# Tuning a minibinder against a Mytilus HEPN domain protein

The target is a DZIP3-like HEPN domain-containing protein from Mytilus, and the sequence used may be just one domain of it. Its binding site is a largely helical, hydrophobic surface bordered by loops and charged side chains.

Target sequence: MYFPDVPDSKTFDVTLMTLLLRNLTPMTPPLCGFDRLPSAMETTSAADLARIKHYRNYLAHLDDGKLDTGFFNTAWNDITCAVDRLGGQQMKQECDHLKTKPLDQTNQEIMKDIKRSNDEIKGLQISLRNLKRSHIDMRKSHKILQENHNKVKKSHKMLQEDHAHMTKEMEKLKTSQQDTVPWNILR

Starting binder, 69 residues in two helices: SRFSRFFRILRGFSRIIRELREILEKLEKSGKNPEIAEELRKIIKKLEKKYLNIAIIIQLLILFLRRSQ

In silico complex, binder last:
């Protein structure tokens, strides 16, 4: 199944980064919008999310080449400074530790973390399907209850009308008086 | 590219969160189950933060692995 979460349009419904900007940080959009890398002077939360979106999109379309050192340094600094401003210094420190770890150890830990994250995402996908299925079932049940309530309401109205008609017929018989059942019996 | 699997994982995660937000929006408009809507809102926020963290780590990993030595 194809999903339109590829960032190739001006609409802001195509990526989760844009959705996060609209919902977690109710802030003024970046000066040049969410589809351009913001100026280094613009340090708002919206600009930082736009930086992270920019580099995600760039790296997603990158060919199998090495990055020039200047670009690497700029991109790393932009992302990790955005992380520091958005999420705090502890997360930035974890990011910077990636630079200094031995490559073999780093590769093993990263592959383990990716596997753990993939398993966790699979678990969240299952939970979503169960929640979505439960929501659909609840909606079906509510519709059925509404229909049954309407039927009972109609039947009750018809019974009230029949009762009123019967009461009129009893009035013609001139039988009287009698609220003689003591109400204290009904307590 | 050789890193396309990472971005496929991110797209799958993004789809899950979008679907949950659609359900939340319907629950909030109905007004019938405010406690369920609040719990779903908390879950969505937690998932959004987790997605952002994973996305950042994947981006930095790709940058580091492709750097010039």
């Amino acid at each position: 199944m194809y999903f339109p979460d590829v960032p190739d349009s001006k609409t802001f419904d195509v990526t989760l980064m844009t959705l996060l900007l609209r919902n977690l940080t109710p802030m003024t959009p970046p000066l040049c919008g969410f589809d351009r890398l913001p100026s280094a002077m613009e340090t708002t939360s919206a600009a930082d999310l736009a930086r992270i979106k920019h580099y995600r999109n760039y790296l997603a379309h990158l060919d199998d080449g090495k990055l020039d050192t200047g670009f690497f340094n700029t991109a790393w600094n932009d992302i990790t400074c955005a992380v520091d401003r958005l999420g705090g210094q502890q997360m930035k420190q974890e990011c910077d530790h990636l630079k200094t770890k031995p490559l073999d150890q780093t590769n093993q830990e990263i592959m383990k973390d990716i596997k753990r994250s993939n398993d966790e995402i699979k678990g969240l996908q299952i939970s979503l399907r169960n929640l979505k299925r439960s929501h659909i079932d609840m909606r079906k049940s509510h519709k059925i209850l509404q229909e049954n309530h309407n039927k009972v309401k109609k039947s009750h109205k018809m019974l009230q009308e029949d009762h009123a008609h019967m009461t009129k017929e009893m009035e013609k018989l001139k039988t009287s008086q009698q609220d003689t059942v003591p109400w204290n019996i009904l307590r | 590219s050789r890193f396309s699997r990472f971005f496929r994982i991110l797209r799958g995660f993004s789809r899950i969160i979008r679907e949950l937000r659609e359900i939340l929006e319907k629950l909030e408009k109905s007004g019938k189950n405010p406690e369920i809507a609040e719990e779903l809102r908390k879950i969505i926020k937690k998932l959004e933060k987790k997605y952002l963290n994973i996305a950042i780590i994947i981006q930095l990993l790709i940058l580091f692995l492709r750097r010039s030595q």

All structures and outcomes here are computed, not measured by experiment. Mutations always refer to the binder, and target residues are labelled as such.

## The N-terminal end and the flanks of helix 2

The first design is R2E+I57K, at two positions with no steady target contact. Grafting the pair onto the starting binder improves its predicted grip, and both mutations are carried forward. Binder E2 hydrogen-bonds to target N107, while binder K57 forms a salt bridge with target E94 and lies against L98. Lysine plausibly suits this mixed surface, with a nonpolar stem and a charged tip, but the pose also shifts and neither mutation is tested alone.

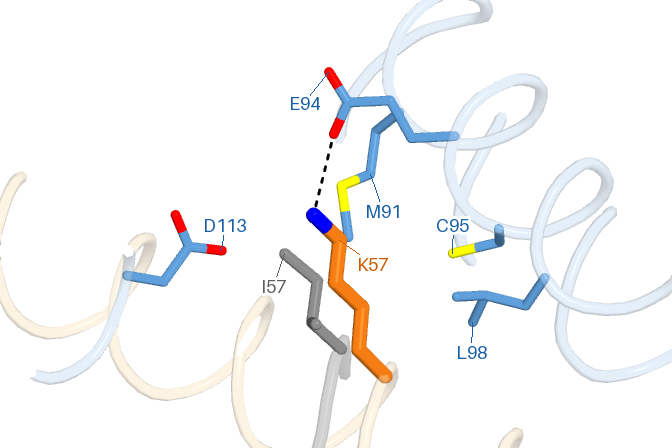
I57K, with the old side chain gray, the new one orange, and target M91, E94, C95, L98 and D113 blue. Here and below, any dashes link polar atoms that lie close in one sampled model; only those that persist from model to model count as bonds in the text.

In L10Y+R21Q, the old leucine grazes target F12 and T15, and the arginine grazes target R22 and N23. Little effect on affinity is expected, so the best design so far stands. Binder Y10 reaches target I114 while Q21 stays peripheral. Binder F7 loses target F12, which may offset the gain.

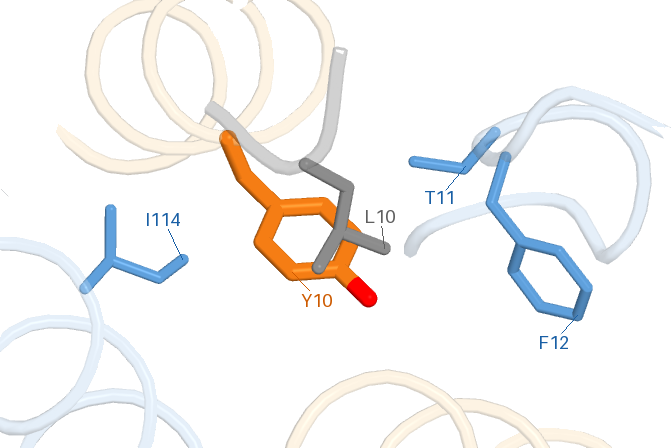
L10Y beside target T11, F12 and I114.

E48K+F64Q replaces a glutamate that brushes target N23 and a phenylalanine resting on target F72 and K99. The model says the pair strengthens the interface, and this becomes the best design so far. Binder K48 hydrogen-bonds to the backbone of target N23. Binder Q64 sits against target F72, W76 and L103 and hydrogen-bonds to the backbone of L98 and K99. Both new side chains seem to satisfy exposed backbone groups, and either could drive the gain.

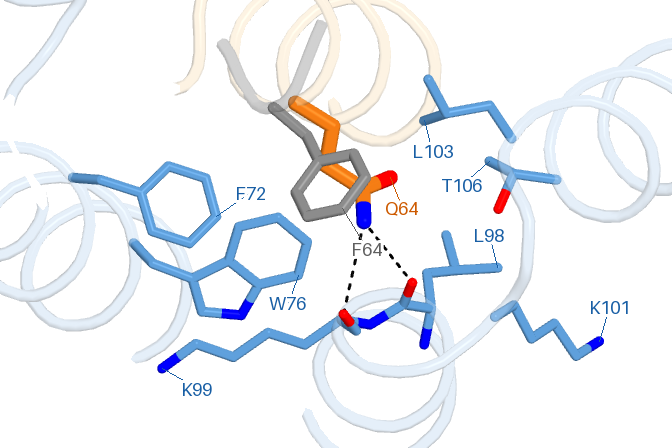
F64Q among target F72, W76, L98, K99 and L103.

## The hydrophobic core and its acidic rim

L52V+N53R changes two neighbors that touch target M91, the leucine also reaching L86. Grafting them onto the best design so far loosens its predicted grip, so they are dropped. Binder R53 gains a salt bridge with target E94, but binder V52 trades its partners for target L20 and L24. Losing the leucine's packing may cost more than the bridge returns.

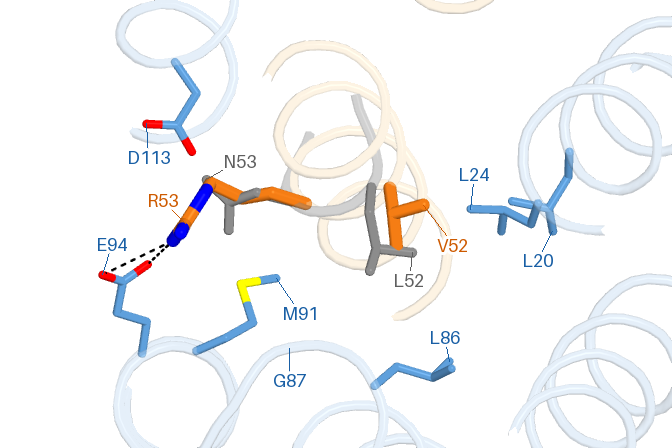
L52V+N53R with target L20, L24, L86, M91 and E94.

Next is I16L+L63F. Binder I16 touches target I121, and binder L63 fills a pocket of target L59, L67, F72, A75 and W76. Predicted affinity hardly moves, and neither mutation is kept. Binder L16 adds target V152 and S155, while binder F63 exchanges target W76 for Y55 and I79. The pocket appears to accept a larger hydrophobe without rewarding it.

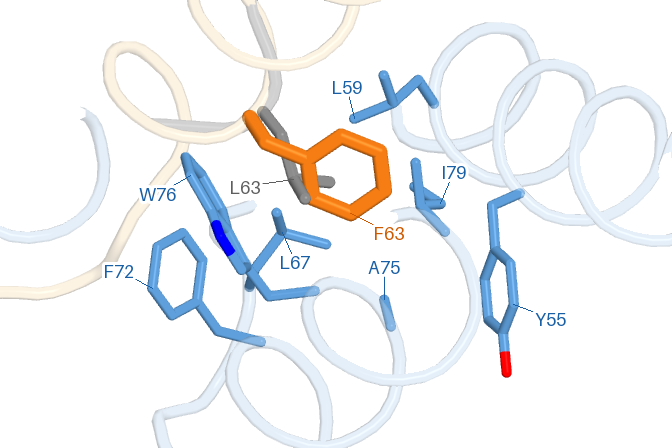
L63F with target Y55, L59, F72, W76 and I79, the old binder overlaid on the new pose.

I36M+N53Q alters residues that contact target L131 and M91, respectively. The model says the interface is about as strong as before, and the pair is set aside. Both contacts survive, and binder Q53 adds a hydrogen bond to target E94. That bond may be worth little where water can supply an equivalent one.

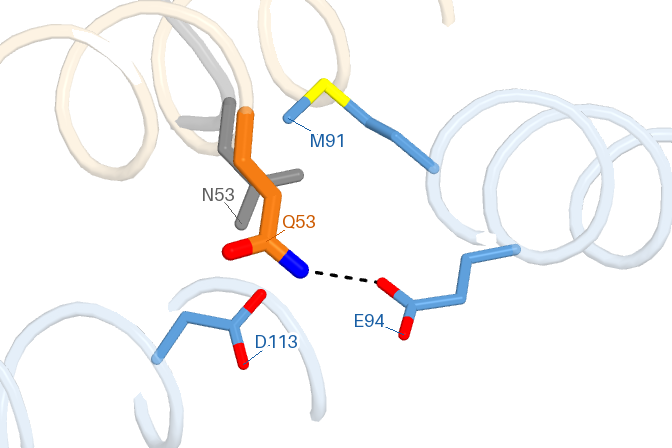
N53Q near target M91, E94 and D113.

F13R+K48H replaces a ring lying on target S117 and I121 and the lysine bonded to the backbone of target N23. With this pair grafted in, the modelled grip loosens, and it is discarded. Binder R13 only skims target Q125, while binder H48 still hydrogen-bonds to target N23. Lost hydrophobic packing at position 13 is the likelier cause, though the histidine may contribute.

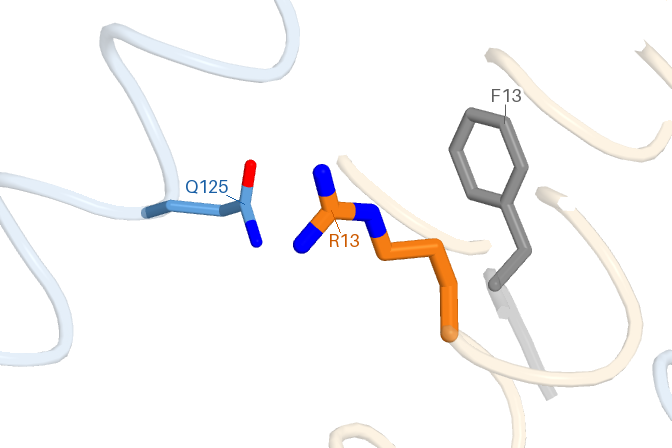
F13R near target Q125, the old binder overlaid on the new pose.

In K32S+L60K, the loop lysine has no stable target partner, whereas the leucine nestles against target W76, I79 and C95. The predicted effect on affinity is strongly detrimental, and the pair is rejected. No reliable pose emerges, so new contacts cannot be read. Placing a charge in a hydrophobic pocket is the probable problem, since lysine must shed its water to enter.

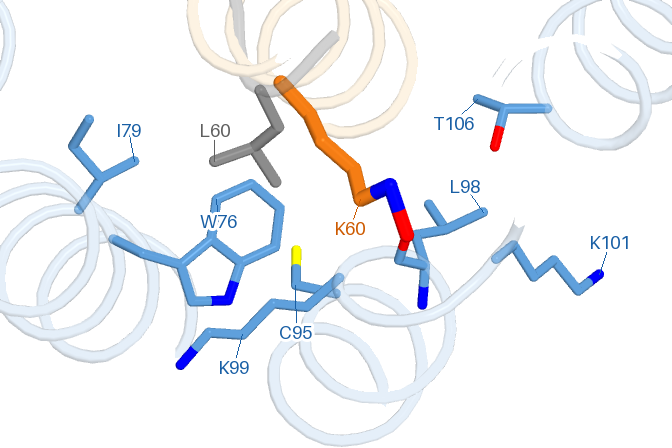
L60K with target W76, I79, C95 and L98.

L10N+R21Q returns to helix 1, where the leucine now has no steady contact and the arginine still grazes target R22 and N23. The model says interface strength is essentially unchanged, so nothing is carried forward. In a shifted pose, binder N10 skims target T11, D13 and L16, and binder Q21 rests on target N23. Both positions appear to contribute little.

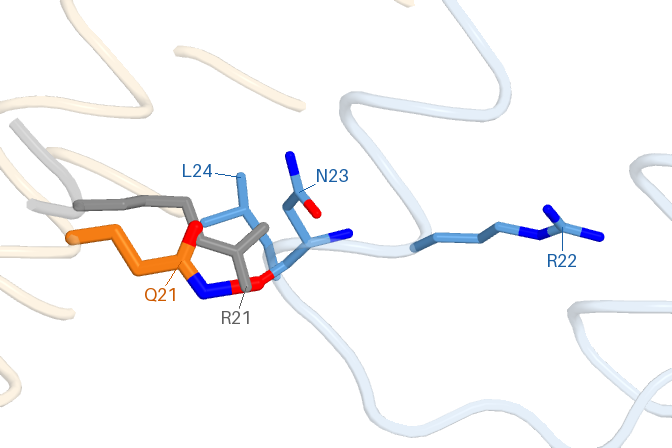
R21Q beside target R22, N23 and L24.

N53Y+L63Y puts tyrosines in place of the asparagine on target M91 and the leucine in the pocket around target F72 and W76. Grafting them in loosens the predicted grip, and they are dropped. Binder Y53 hydrogen-bonds to target E94 and the M91 backbone, but binder L52 loses target L86 and M91. Binder Y63 bonds to the backbone of target Y55 and leaves W76. The new bonds may not repay the disturbed packing and the burial of a hydroxyl.

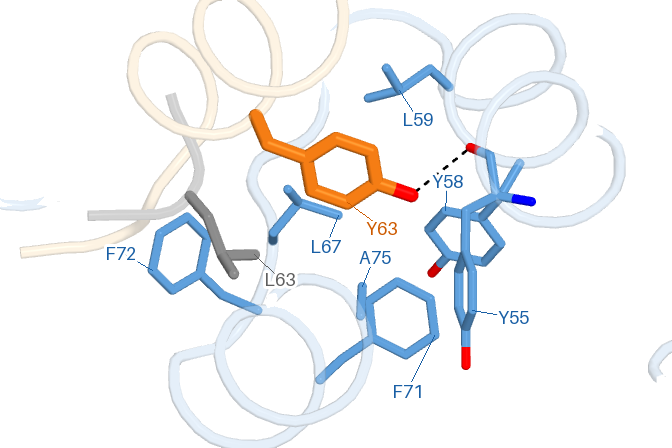
L63Y among target Y55, L59, L67, F72 and A75.

K57A+L65F removes a lysine that now forms salt bridges with target E94, E109 and D113 and lies along C95, L98 and I110. The leucine touches target L103 and bonds through its backbone to target K66. The expected effect on affinity is severely detrimental, and the pair is discarded. The pose is too uncertain to interpret. Alanine can replace neither the lysine's charge nor its reach, which is the likeliest explanation, although the bulkier binder F65 could also interfere.

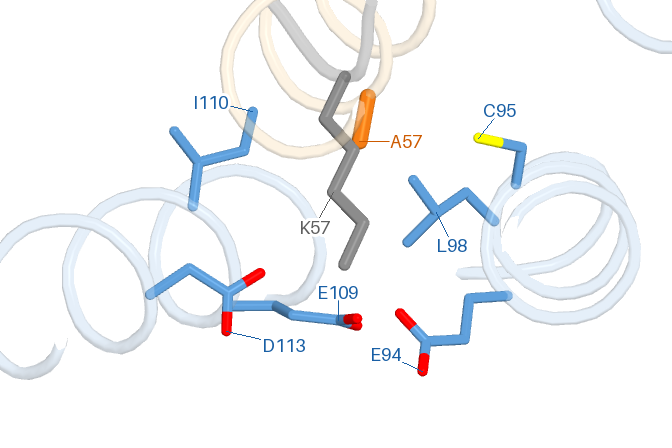
K57A with target E94, L98, E109 and D113, the variant overlaid on the earlier design's pose.

I17L+Q64Y changes an isoleucine touching target N23 and the glutamine bonded to the backbone of target L98 and K99. The model says this weakens the interface, so both old residues stay. The pose shifts and binder L17 makes no lasting contact. Binder Y64 keeps the bond to target K99 but loses L98 and L103. A slim amide may fit this spot better than a ring, consistent with the earlier design containing F64Q.

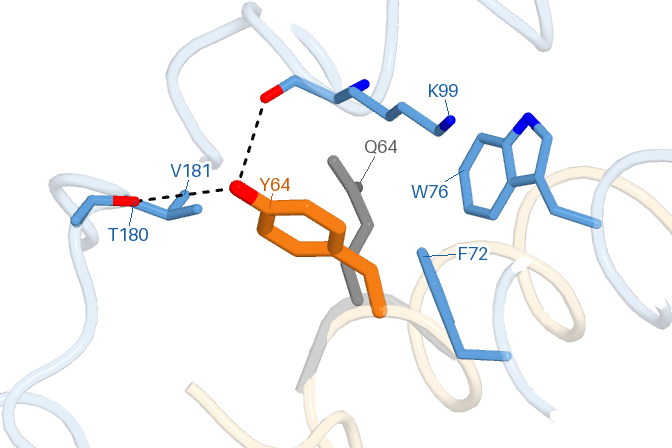
Q64Y with target F72, W76 and K99, the old binder overlaid on the new pose.

N53D+L63Q again replaces the asparagine on target M91 and the leucine enclosed by target L59, L67, F72, A75 and W76. Grafting on this pair greatly loosens the predicted grip, and it is rejected. Binder D53 brings a negative charge close to target E94 and D113, while binder Q63 retains only target L59 and L67. Repulsion and a poorly filled pocket probably both contribute.

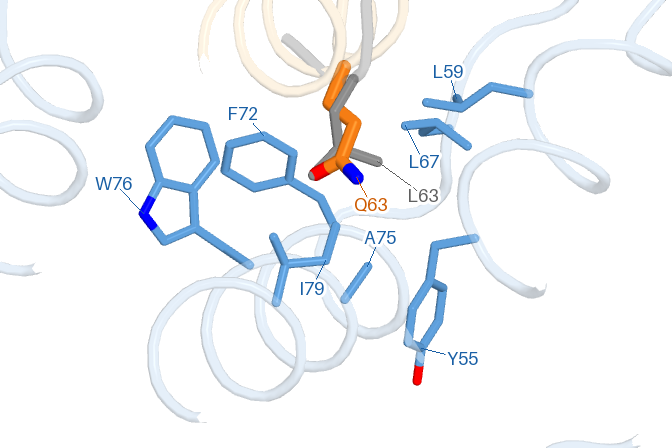
L63Q with target L59, L67, F72, A75 and W76.

Q59F+L63V changes the same pocket leucine, along with a glutamine that bonds to the backbone of target I52 and touches R56 and I79. No clear effect on affinity is expected, and the best design so far stands. Binder F59 gives up the bond but spreads across target F12, L16, I52, Y55, R56, L59 and I79. Binder V63 holds only target F72 and W76. Broader packing at one position may balance thinner packing at the other.

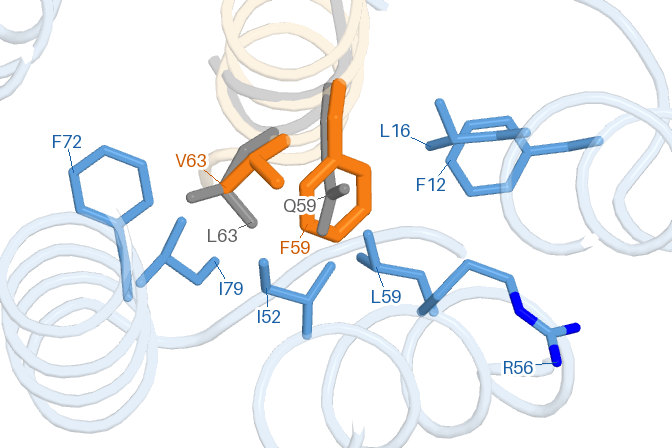
Q59F+L63V with target F12, L16, I52, L59 and F72, the old binder overlaid on the new pose.

L52V+L65I replaces one leucine on target L86 and M91 and another that contacts target L103 and K66. The model says the interface weakens, and the pair is dropped. Binder V52 again leaves its partners for target L20. Binder I65 keeps target L103 but loses the backbone bond to K66. Both designs with L52V fare worse, suggesting that valine is too short here, though neither isolates it.

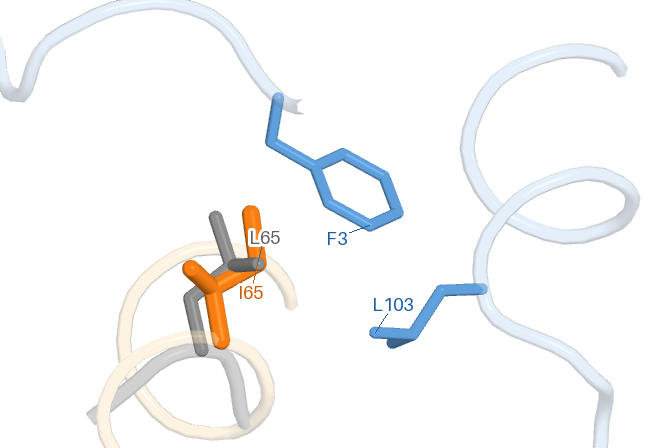
L65I beside target F3 and L103.

## Helix 1, the rim and the C-terminal tail

In F6Y+N53K, the phenylalanine lies on target I110, M111 and I114, and the asparagine on target M91. Grafting the pair onto the best design so far improves its predicted grip, and both mutations are carried forward. Binder Y6 keeps the ring's packing and hydrogen-bonds to the side chain and backbone of target N107. Binder K53 keeps target M91 and forms a salt bridge with E94. Each adds a polar interaction without sacrificing packing, which probably explains their joint benefit.

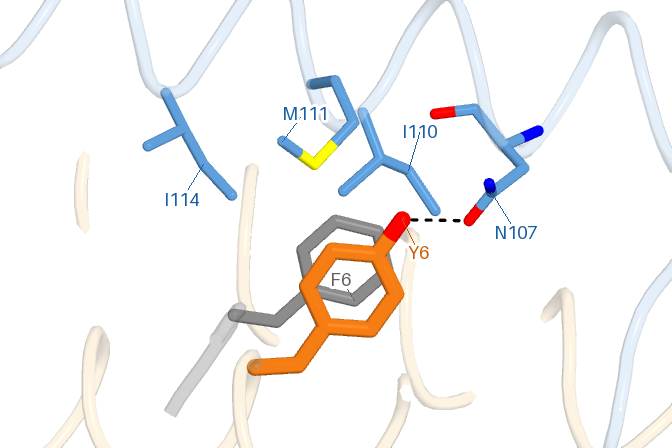
F6Y with target N107, I110, M111 and I114.

K53F+L60M exchanges the lysine paired with target E94 and the leucine against target W76, I79 and C95. The predicted effect on affinity is detrimental, so neither is kept. Binder M60 has the same partners as before. Binder F53 gives up the salt bridge and covers target V83, L86, G87 and M91, while binder L52 loses target L86 and M91. As with tyrosine, a ring at position 53 seems to displace its neighbor.

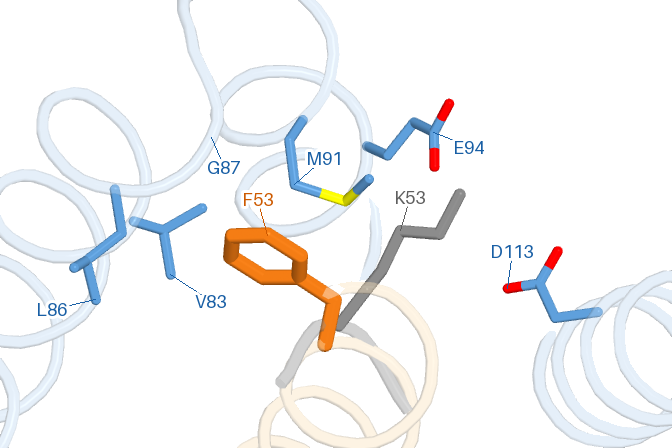
K53F among target V83, L86, G87, M91 and E94.

R18E+R67H replaces one arginine that brushes target N23 and another resting on target F72. The model says the interface is left about as strong, and the pair is not adopted. Binder E18 merely grazes target R22. Binder H67 adds packing with target L67 and a hydrogen bond to T69, but nearby backbone bonds from binder L65 and S68 disappear, perhaps cancelling the gain.

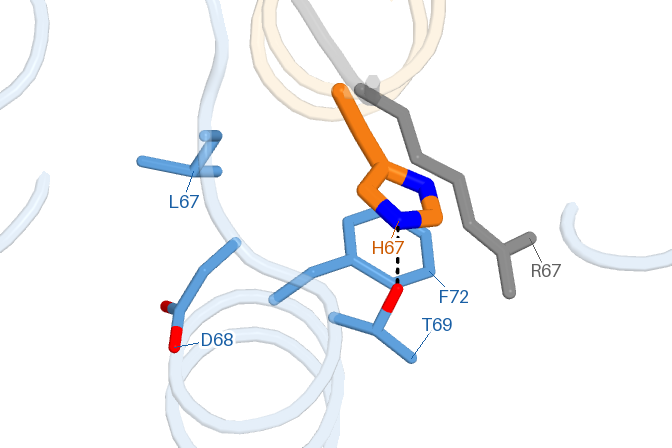
R67H beside target L67, D68, T69 and F72.

## The whole interface

The best design overall carries R2E+F6Y+E48K+N53K+I57K+F64Q. It is predicted to bind far better than the start, and its interface is modelled with confidence.

Final sequence: SEFSRYFRILRGFSRIIRELREILEKLEKSGKNPEIAEELRKIIKKLKKKYLKIAIKIQLLILQLRRSQ

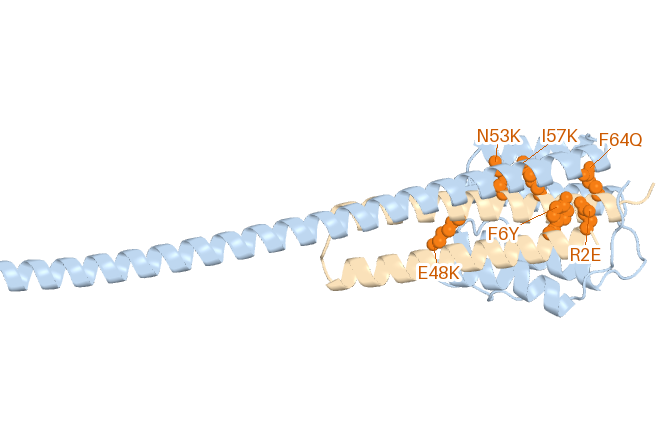
The final complex, with the target pale blue, the binder pale orange, and side chains that differ from the start as orange spheres.

The predictions favor a hydrophobic core on binder helix 2, with leucine at 52 against target L86 and M91, leucine at 60 against target W76, I79 and C95, and a nonpolar residue at 63 beside target F72. On helix 1, they favor aromatic rings at binder positions 6 and 13, lying along the target helix from I110 to I121.

Around that core, they favor binder lysines at 53 and 57 facing target E94, with the latter also reaching target E109 and D113. Hydrogen bonds complete the edge, from binder E2 and Y6 to target N107, binder K48 to the backbone of target N23, and binder Q64 to the backbone of target L98 and K99.

Because the mutations come in pairs, each position's share is an inference. With that caveat, the predictions argue against charge at binder positions 13 and 60, polar groups at 63, shorter side chains at 52 and 57, an acid at 53, and aromatic rings at 53 or 64.